# Side-chain replacements in a minibinder against a HicB family protein

The site on this HicB family protein, from the Parcubacteria group, posed a mixed chemical problem. It combined helices bearing hydrophobic and charged side chains, a strand offering backbone hydrogen bonds, and loops rich in basic residues. All structures and binding outcomes described here were computed rather than measured.

Target sequence: MKYKNTLQRGSARFIVFREGDTWYGTCLDFNIVEEGTTAREALLLLFEAVEGYLESARKIKARPAVLNQRADAEYEMMWTKLRAAKSKVKEIDSKSIYSFGELSIGKRALAPA

Starting minibinder, 81 residues: SKIMVEMTVPKKNLDKVKELAKEVGGEVISIEPTPDPEKIKVRVLFKGDKEKAADLVLQVAQYLRIRGEPYGTFKISPVEN

Predicted starting complex, target first:
Amino acid sequence: MKYKNTLQRGSARFIVFREGDTWYGTCLDFNIVEEGTTAREALLLLFEAVEGYLESARKIKARPAVLNQRADAEYEMMWTKLRAAKSKVKEIDSKSIYSFGELSIGKRALAPA
Amino acid sequence: SKIMVEMTVPKKNLDKVKELAKEVGGEVISIEPTPDPEKIKVRVLFKGDKEKAADLVLQVAQYLRIRGEPYGTFKISPVEN
Repeated sequence: MKYKNTLQRGSARFIVFREGDTWYGTCLDFNIVEEGTTAREALLLLFEAVEGYLESARKIKARPAVLNQRADAEYEMMWTKLRAAKSKVKEIDSKSIYSFGELSIGKRALAPA
Repeated sequence: SKIMVEMTVPKKNLDKVKELAKEVGGEVISIEPTPDPEKIKVRVLFKGDKEKAADLVLQVAQYLRIRGEPYGTFKISPVEN
């Protein structure tokens, strides 16, 4: 019972960033990475992937560990730096950071239709 | 099937955040202090339109980035009823 996230509650960490000409959205706790040609596309694809991941996990009554993963060290380090950043870090390891935050886990989908 | 976007942003950018929320069709439902006196928490409600919620997140983030402001942080949640 020490997991932050369960099938019914929690929050999954996300970062939206650009590297080169490609935009990425990652959900660290689920080890999801989506890419797009725009930040909007990457973030919307990430929303869809996160909701599908949760839907599948709920259907099979997955163990909490699948919702509480450790992302690749690169992304974990990015998150730690962003949370500790004083004000104006715009780039970490050649990646331009646009936004970061959390997607809430609840009993309902984020926006199913 | 409403969506809440909660944003913590520099307080001096509050007026612009409210403007952006209105432009994308969100309803600002609360503005609250944070433990950091230079930041403010804004909650914006959307009626089941995750594309508009994403637009707000990205437009605020882009505005802050272009102006050299500290990062905003975002929490995106489904809301009942």

In the starting model, the binder's second helix lay against the target helix spanning Ala39 to Phe47. The following binder loop carried Tyr71, and the binder's fourth strand paired with target Phe100 to Ser104. Each design was made from the best design so far and compared with it.

## The helix contact and the adjoining loop and strand

With E51D and K75Y adopted, the target was predicted to be held far more weakly. Binder Glu51 had formed a salt bridge with target Arg40 and touched Leu44, whereas the shorter aspartate only rested against Arg40. Binder Tyr75 reached target Ser104 and Arg108, where lysine had made little contact, but the binder shifted. Neither replacement could be blamed alone.

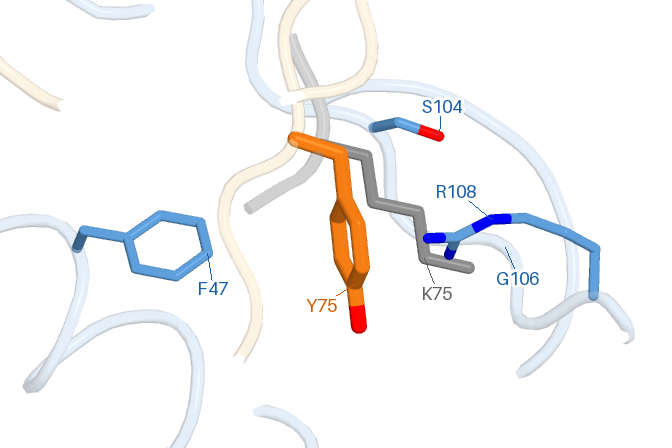
K75Y near target Ser104 and Arg108, with the old binder laid onto the new pose, the old side chain gray, the new one orange and target residues blue. These views use one predicted model apiece and draw its polar contacts as dashes; the discussion ignores those that don't recur across predictions.

According to the model, R65M with Y71E greatly decreased binding. Binder Arg65 had hydrogen-bonded to the target backbone at Lys90 and Ile97, and binder Tyr71 had nestled among target Leu82, Val89, Ile97 and Phe100. The variant could not be placed reliably. Plausibly, methionine could not supply those bonds and glutamate suited the hydrophobic cluster poorly.

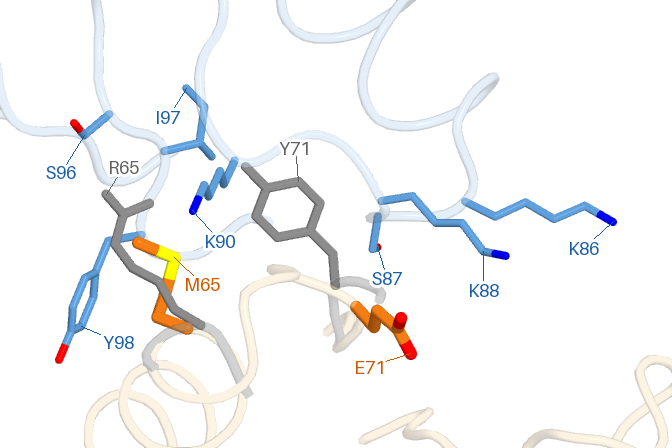
Y71E and R65M with target Ser87, Lys90, Ile97 and Tyr98.

The predicted change for L58P with Y71F was a large decrease in binding. Binder Leu58 had lain against target Ala39, Arg40 and Leu43, and no dependable complex emerged for the variant. Proline may have disrupted the helix, while phenylalanine lacked the tyrosine hydroxyl, but these effects were not separated.

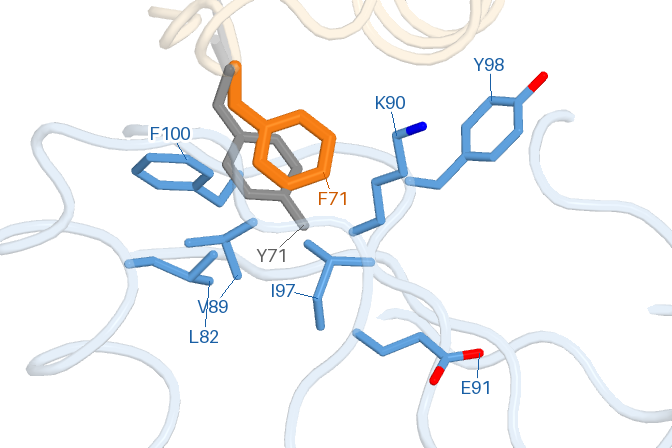
Y71F among target Leu82, Val89, Ile97 and Phe100.

Much weaker binding was computed for A61I with G68Q. Binder Ala61 had sat against target Ser99, and binder Gly68 had only grazed target Lys88 and Lys90. The new arrangement was uncertain, so crowding by isoleucine and lost loop flexibility remained conjectures.

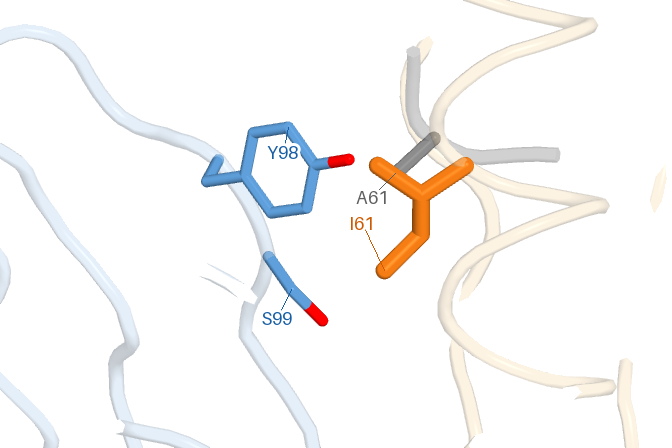
A61I beside target Tyr98 and Ser99.

Put simply, K50F made the modelled binder stick less tightly. Binder Lys50 had touched target Ala111, whereas the ring met target Leu44, Phe47 and Leu110. Meanwhile, binder Ile76 lost target Phe14 and binder Pro78 lost target Ala109, which may have outweighed the new hydrophobic contact.

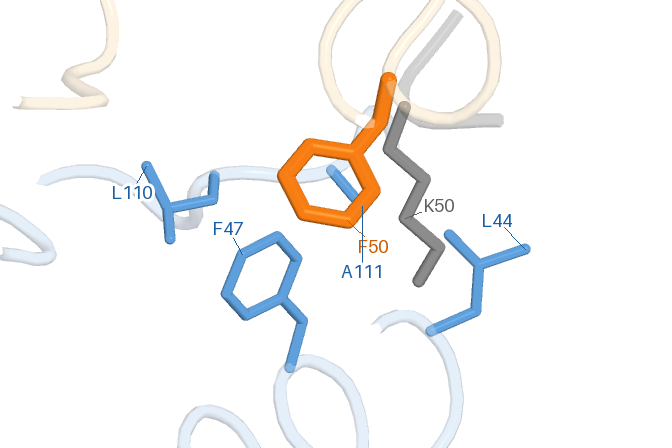
K50F with target Leu44, Phe47, Leu110 and Ala111.

Predicted binding after E69K and P70S remained comparable. Both original residues had been marginal to the interface. Binder Lys69 gained a backbone hydrogen bond with target Val89 and binder Ser70 settled against target Ser87, but binder Arg65 and Tyr71 lost hydrogen bonds to target Lys90 and Val89, respectively. The exchange appeared even, and the pair was not kept.

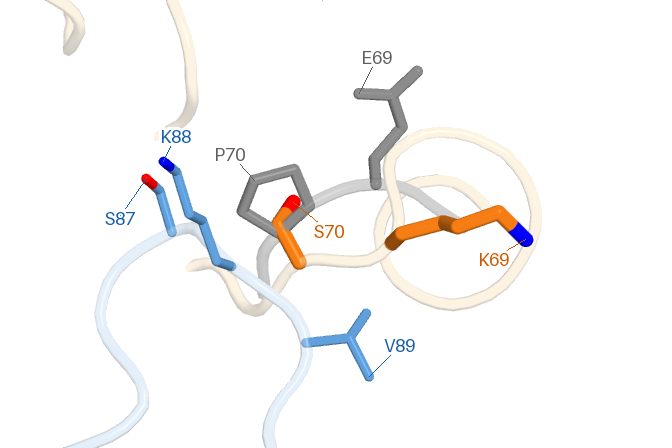
P70S and E69K beside target Ser87, Lys88 and Val89.

With Y71K and I76Q in place, a far weaker hold on the target was expected. Binder Ile76 had contacted target Phe14, Phe47 and Leu103, so, like Tyr71, it had occupied a hydrophobic patch. Polar side chains probably suited these patches poorly, although the model gave no trustworthy placement.

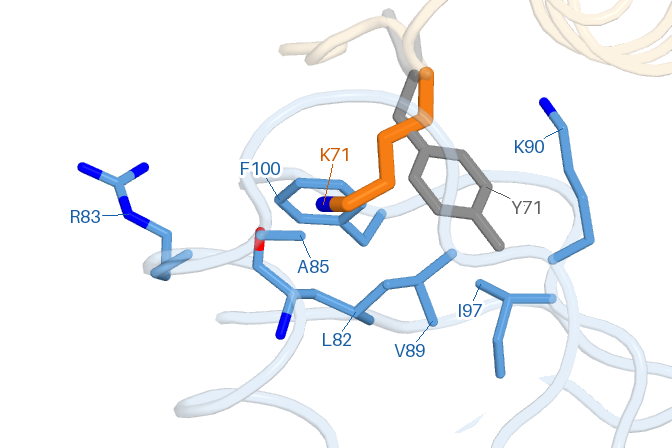
Y71K, laid onto the earlier design's pose, with target Leu82, Val89, Ile97 and Phe100.

According to the structural model, A54V increased binding. Binder Ala54 had touched target Leu43, Leu44 and Phe47. Valine retained the leucines, and its modest extra bulk may have filled the space between the helices better. Elsewhere, binder Glu6 gained a salt bridge with target Arg108, although binder Arg43 also approached that positive charge. This became the best design so far.

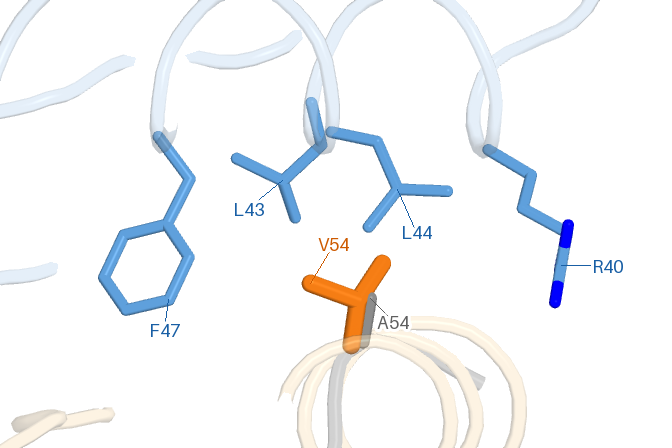
A54V with target Arg40, Leu43, Leu44 and Phe47.

For E51W with R65D, the computed change was a steep fall in binding. The binder took a different pose, with its Trp51 on target Gly52 and its Asp65 salt-bridged to target Arg63. These contacts apparently failed to compensate for the lost salt bridge to target Arg40 and hydrogen bond to target Ile97.

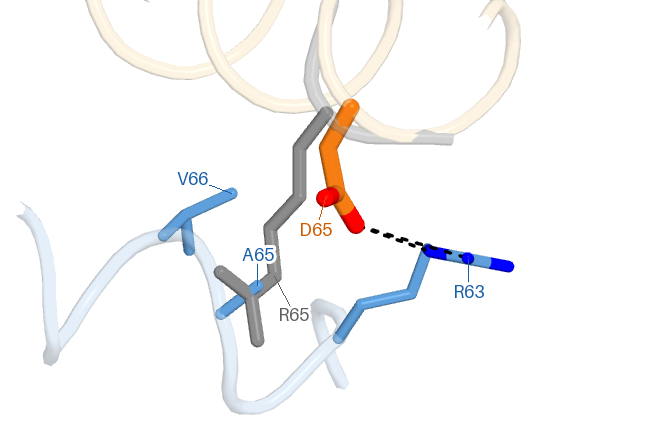
R65D with target Arg63, Ala65 and Val66, the old binder laid onto the new pose.

## The strand pairing and its flanks

Tighter binding was computed for K50F with K75L. Binder Lys50, by then salt-bridged to target Glu51, gave way to a ring against target Leu44 and Phe47. Binder Leu75 kept lysine's contact with target Glu102 and added Ser104. Because K50F alone had been unfavorable earlier, the gain could have come from Leu75, or from Phe50 fitting differently beside Val54. Both replacements were carried forward with A54V.

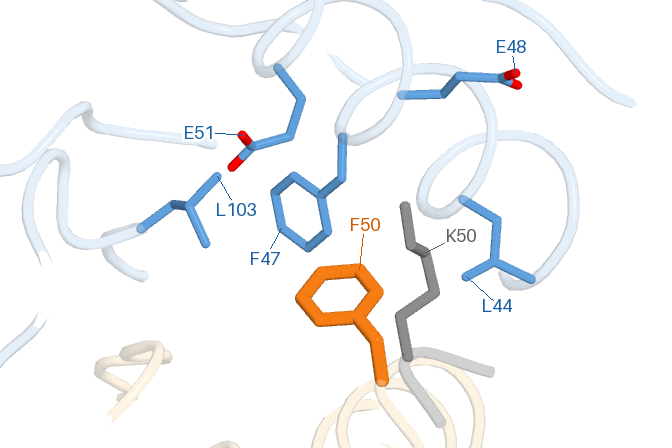
K50F with target Leu44, Phe47, Glu51 and Leu103.

In plain terms, I76D was predicted to make the binder stick far less tightly. Isoleucine had lain among target Phe14, Phe47 and Leu103 while its backbone paired with target Glu102 and Ser104. The variant had no reliable pose, probably because burying a carboxylate in that patch was costly.

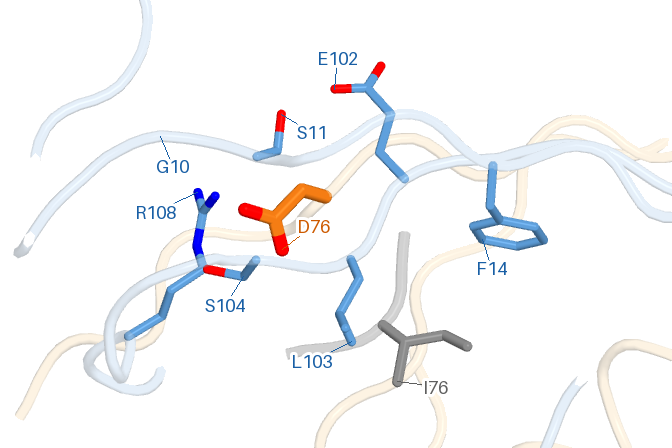
I76D, laid onto the earlier design's pose, with target Phe14, Glu102, Leu103 and Ser104.

Modelled binding after Y71W deteriorated sharply. Tyrosine had contacted target Leu82, Val89, Ile97 and Phe100 and hydrogen-bonded to the backbone of Val89 and Ile97. Of these, tryptophan kept only Phe100, lying instead against target Lys86 and Ser87. Aromatic character thus seemed insufficient without tyrosine's size or hydroxyl.

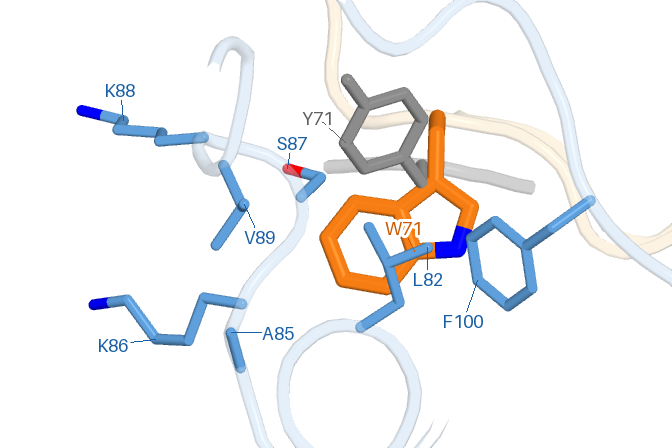
Y71W with target Leu82, Lys86, Ser87, Val89 and Phe100.

With F74Y and P78W adopted, the target was expected to be held about equally tightly. These binder positions kept their backbone hydrogen bonds with target Glu102 and Arg108, respectively, although proline's contact with target Lys107 disappeared. Reliance on the backbone may explain the tolerance. Neither replacement was retained.

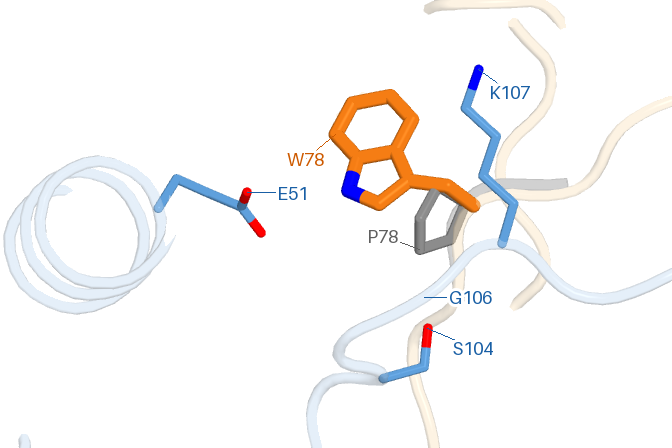
P78W near target Glu51, Ser104, Gly106 and Lys107.

The model indicated that E69K with T73R greatly decreased binding. Binder Arg73 kept threonine's contact with target Phe100 but brought a positive charge beside target Arg83, and binder Tyr71 lost its hold on target Val89. Binder Lys69 stayed peripheral and had been tolerated in an earlier pair, making repulsion at position 73 the likelier, though unproven, cause.

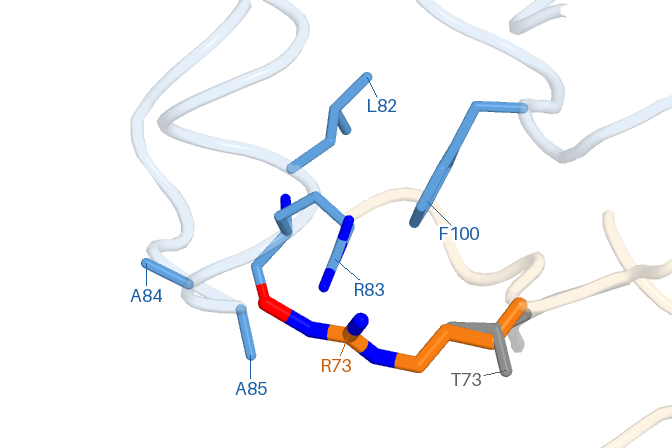
T73R beside target Leu82, Arg83 and Phe100.

## The inner face of the binder helix

The predicted effect of V54R with S77L was a large loss of binding. In the best design so far, binder Val54 touched target Leu43, Leu44 and Phe47, and binder Ser77 touched target Arg108. The variant's position was unresolved. A long, charged arginine probably fitted the hydrophobic helix face badly, though Leu77 may have contributed.

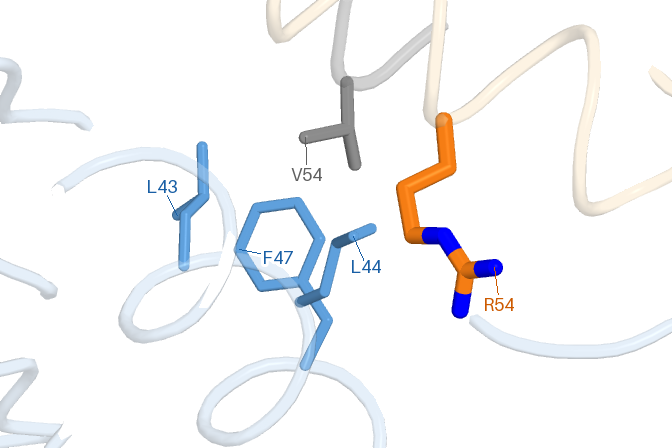
V54R with target Leu43, Leu44 and Phe47.

Far weaker binding was computed for V54Y. Tyrosine kept target Leu44 and Phe47 but exchanged Leu43 for Glu48, while binder Phe50 lost its contacts with that helix. Position 54 seemed to have room for valine but not for much larger side chains.

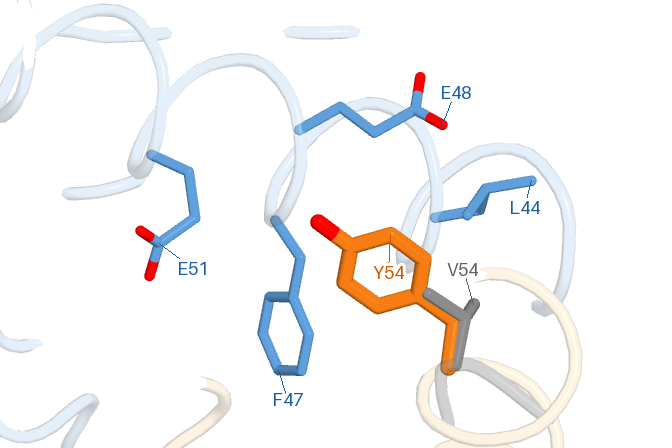
V54Y with target Leu44, Phe47, Glu48 and Glu51, the old binder laid onto the new pose.

Put simply, L58F made the binder stick much less tightly in the model. The ring retained target Ala39 and Arg40 but traded Leu43 for Tyr98, and binder Ala61 parted from target Ser99. Leucine's shape, and not just its hydrophobicity, appeared to matter.

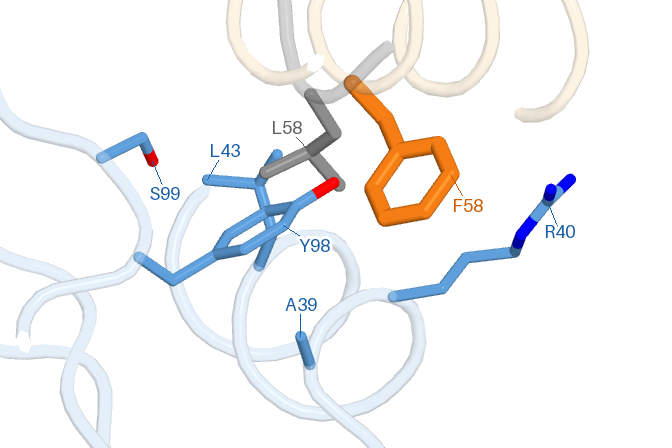
L58F with target Ala39, Arg40, Leu43 and Tyr98.

Predicted binding after A61M and L75I deteriorated greatly. Binder Met61 extended beyond target Ser99 to Phe14, Leu43 and Tyr98, while binder Ile75 lost target Glu102. The binder shifted, giving up contacts with target Lys88 and Lys90. As with A61I, crowding was plausible, but position 61 was never changed alone.

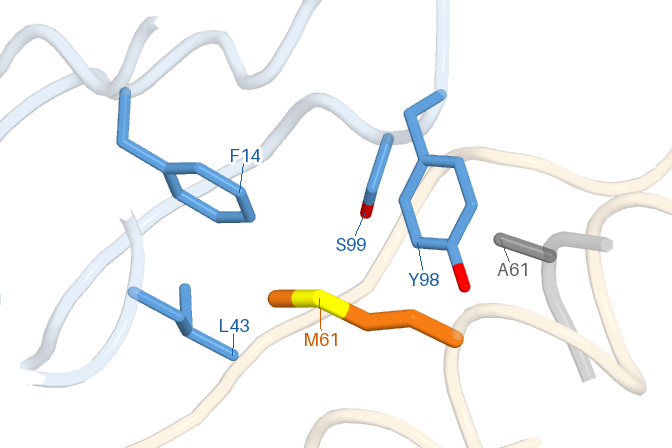
A61M with target Phe14, Leu43, Tyr98 and Ser99.

## The loops at either end of the binder strand

With T73P and E80A adopted, the target was predicted to be held more tightly. Binder Pro73 kept target Phe100 and added Arg83 without introducing a like charge, and may have stiffened the approach to the strand. Its neighbor Phe74 regained a backbone hydrogen bond with target Phe100. Binder Ala80 lost glutamate's contact with target Lys107 but kept the backbone bond with Arg108. Both replacements were carried forward, their separate contributions unknown.

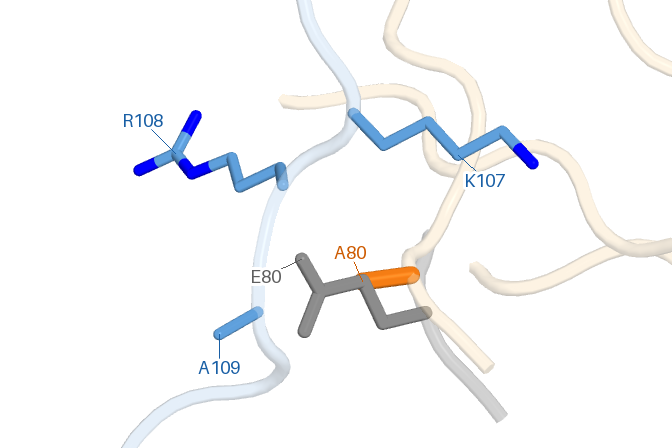
E80A beside target Lys107, Arg108 and Ala109.

## The interface as a whole

The best design overall carried K50F, A54V, T73P, K75L and E80A. It was predicted to bind far better than the starting design, and its interface was modelled with confidence.

Final sequence: SKIMVEMTVPKKNLDKVKELAKEVGGEVISIEPTPDPEKIKVRVLFKGDFEKAVDLVLQVAQYLRIRGEPYGPFLISPVAN

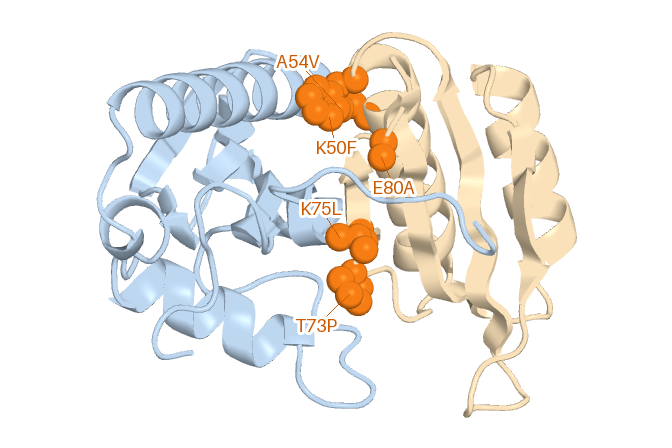
The final complex, with the target pale blue, the binder pale orange and side chains differing from the start as orange spheres.

The predictions favored closely fitted hydrophobic side chains on the binder: valine at 54 and leucine at 58 against the target helix, and isoleucine at 76 against target Phe14, Phe47 and Leu103. At binder position 71 they favored tyrosine, which combined hydrophobic contact with hydrogen bonding to the target backbone. Evidence from paired replacements, which was less direct, supported keeping binder Ala61 small, Glu51 opposite target Arg40, and Arg65 within reach of the target backbone. Binder Phe50 with Leu75, and Pro73 with Ala80, were favored as pairs. Binder positions 74 and 78 contributed mainly backbone hydrogen bonds and tolerated the aromatic replacements tried.

The predictions argued against larger rings at binder positions 54, 58 and 71, and against charge in the hydrophobic patches. More tentatively, they disfavored proline within the binder helix and a positive side chain beside target Arg83.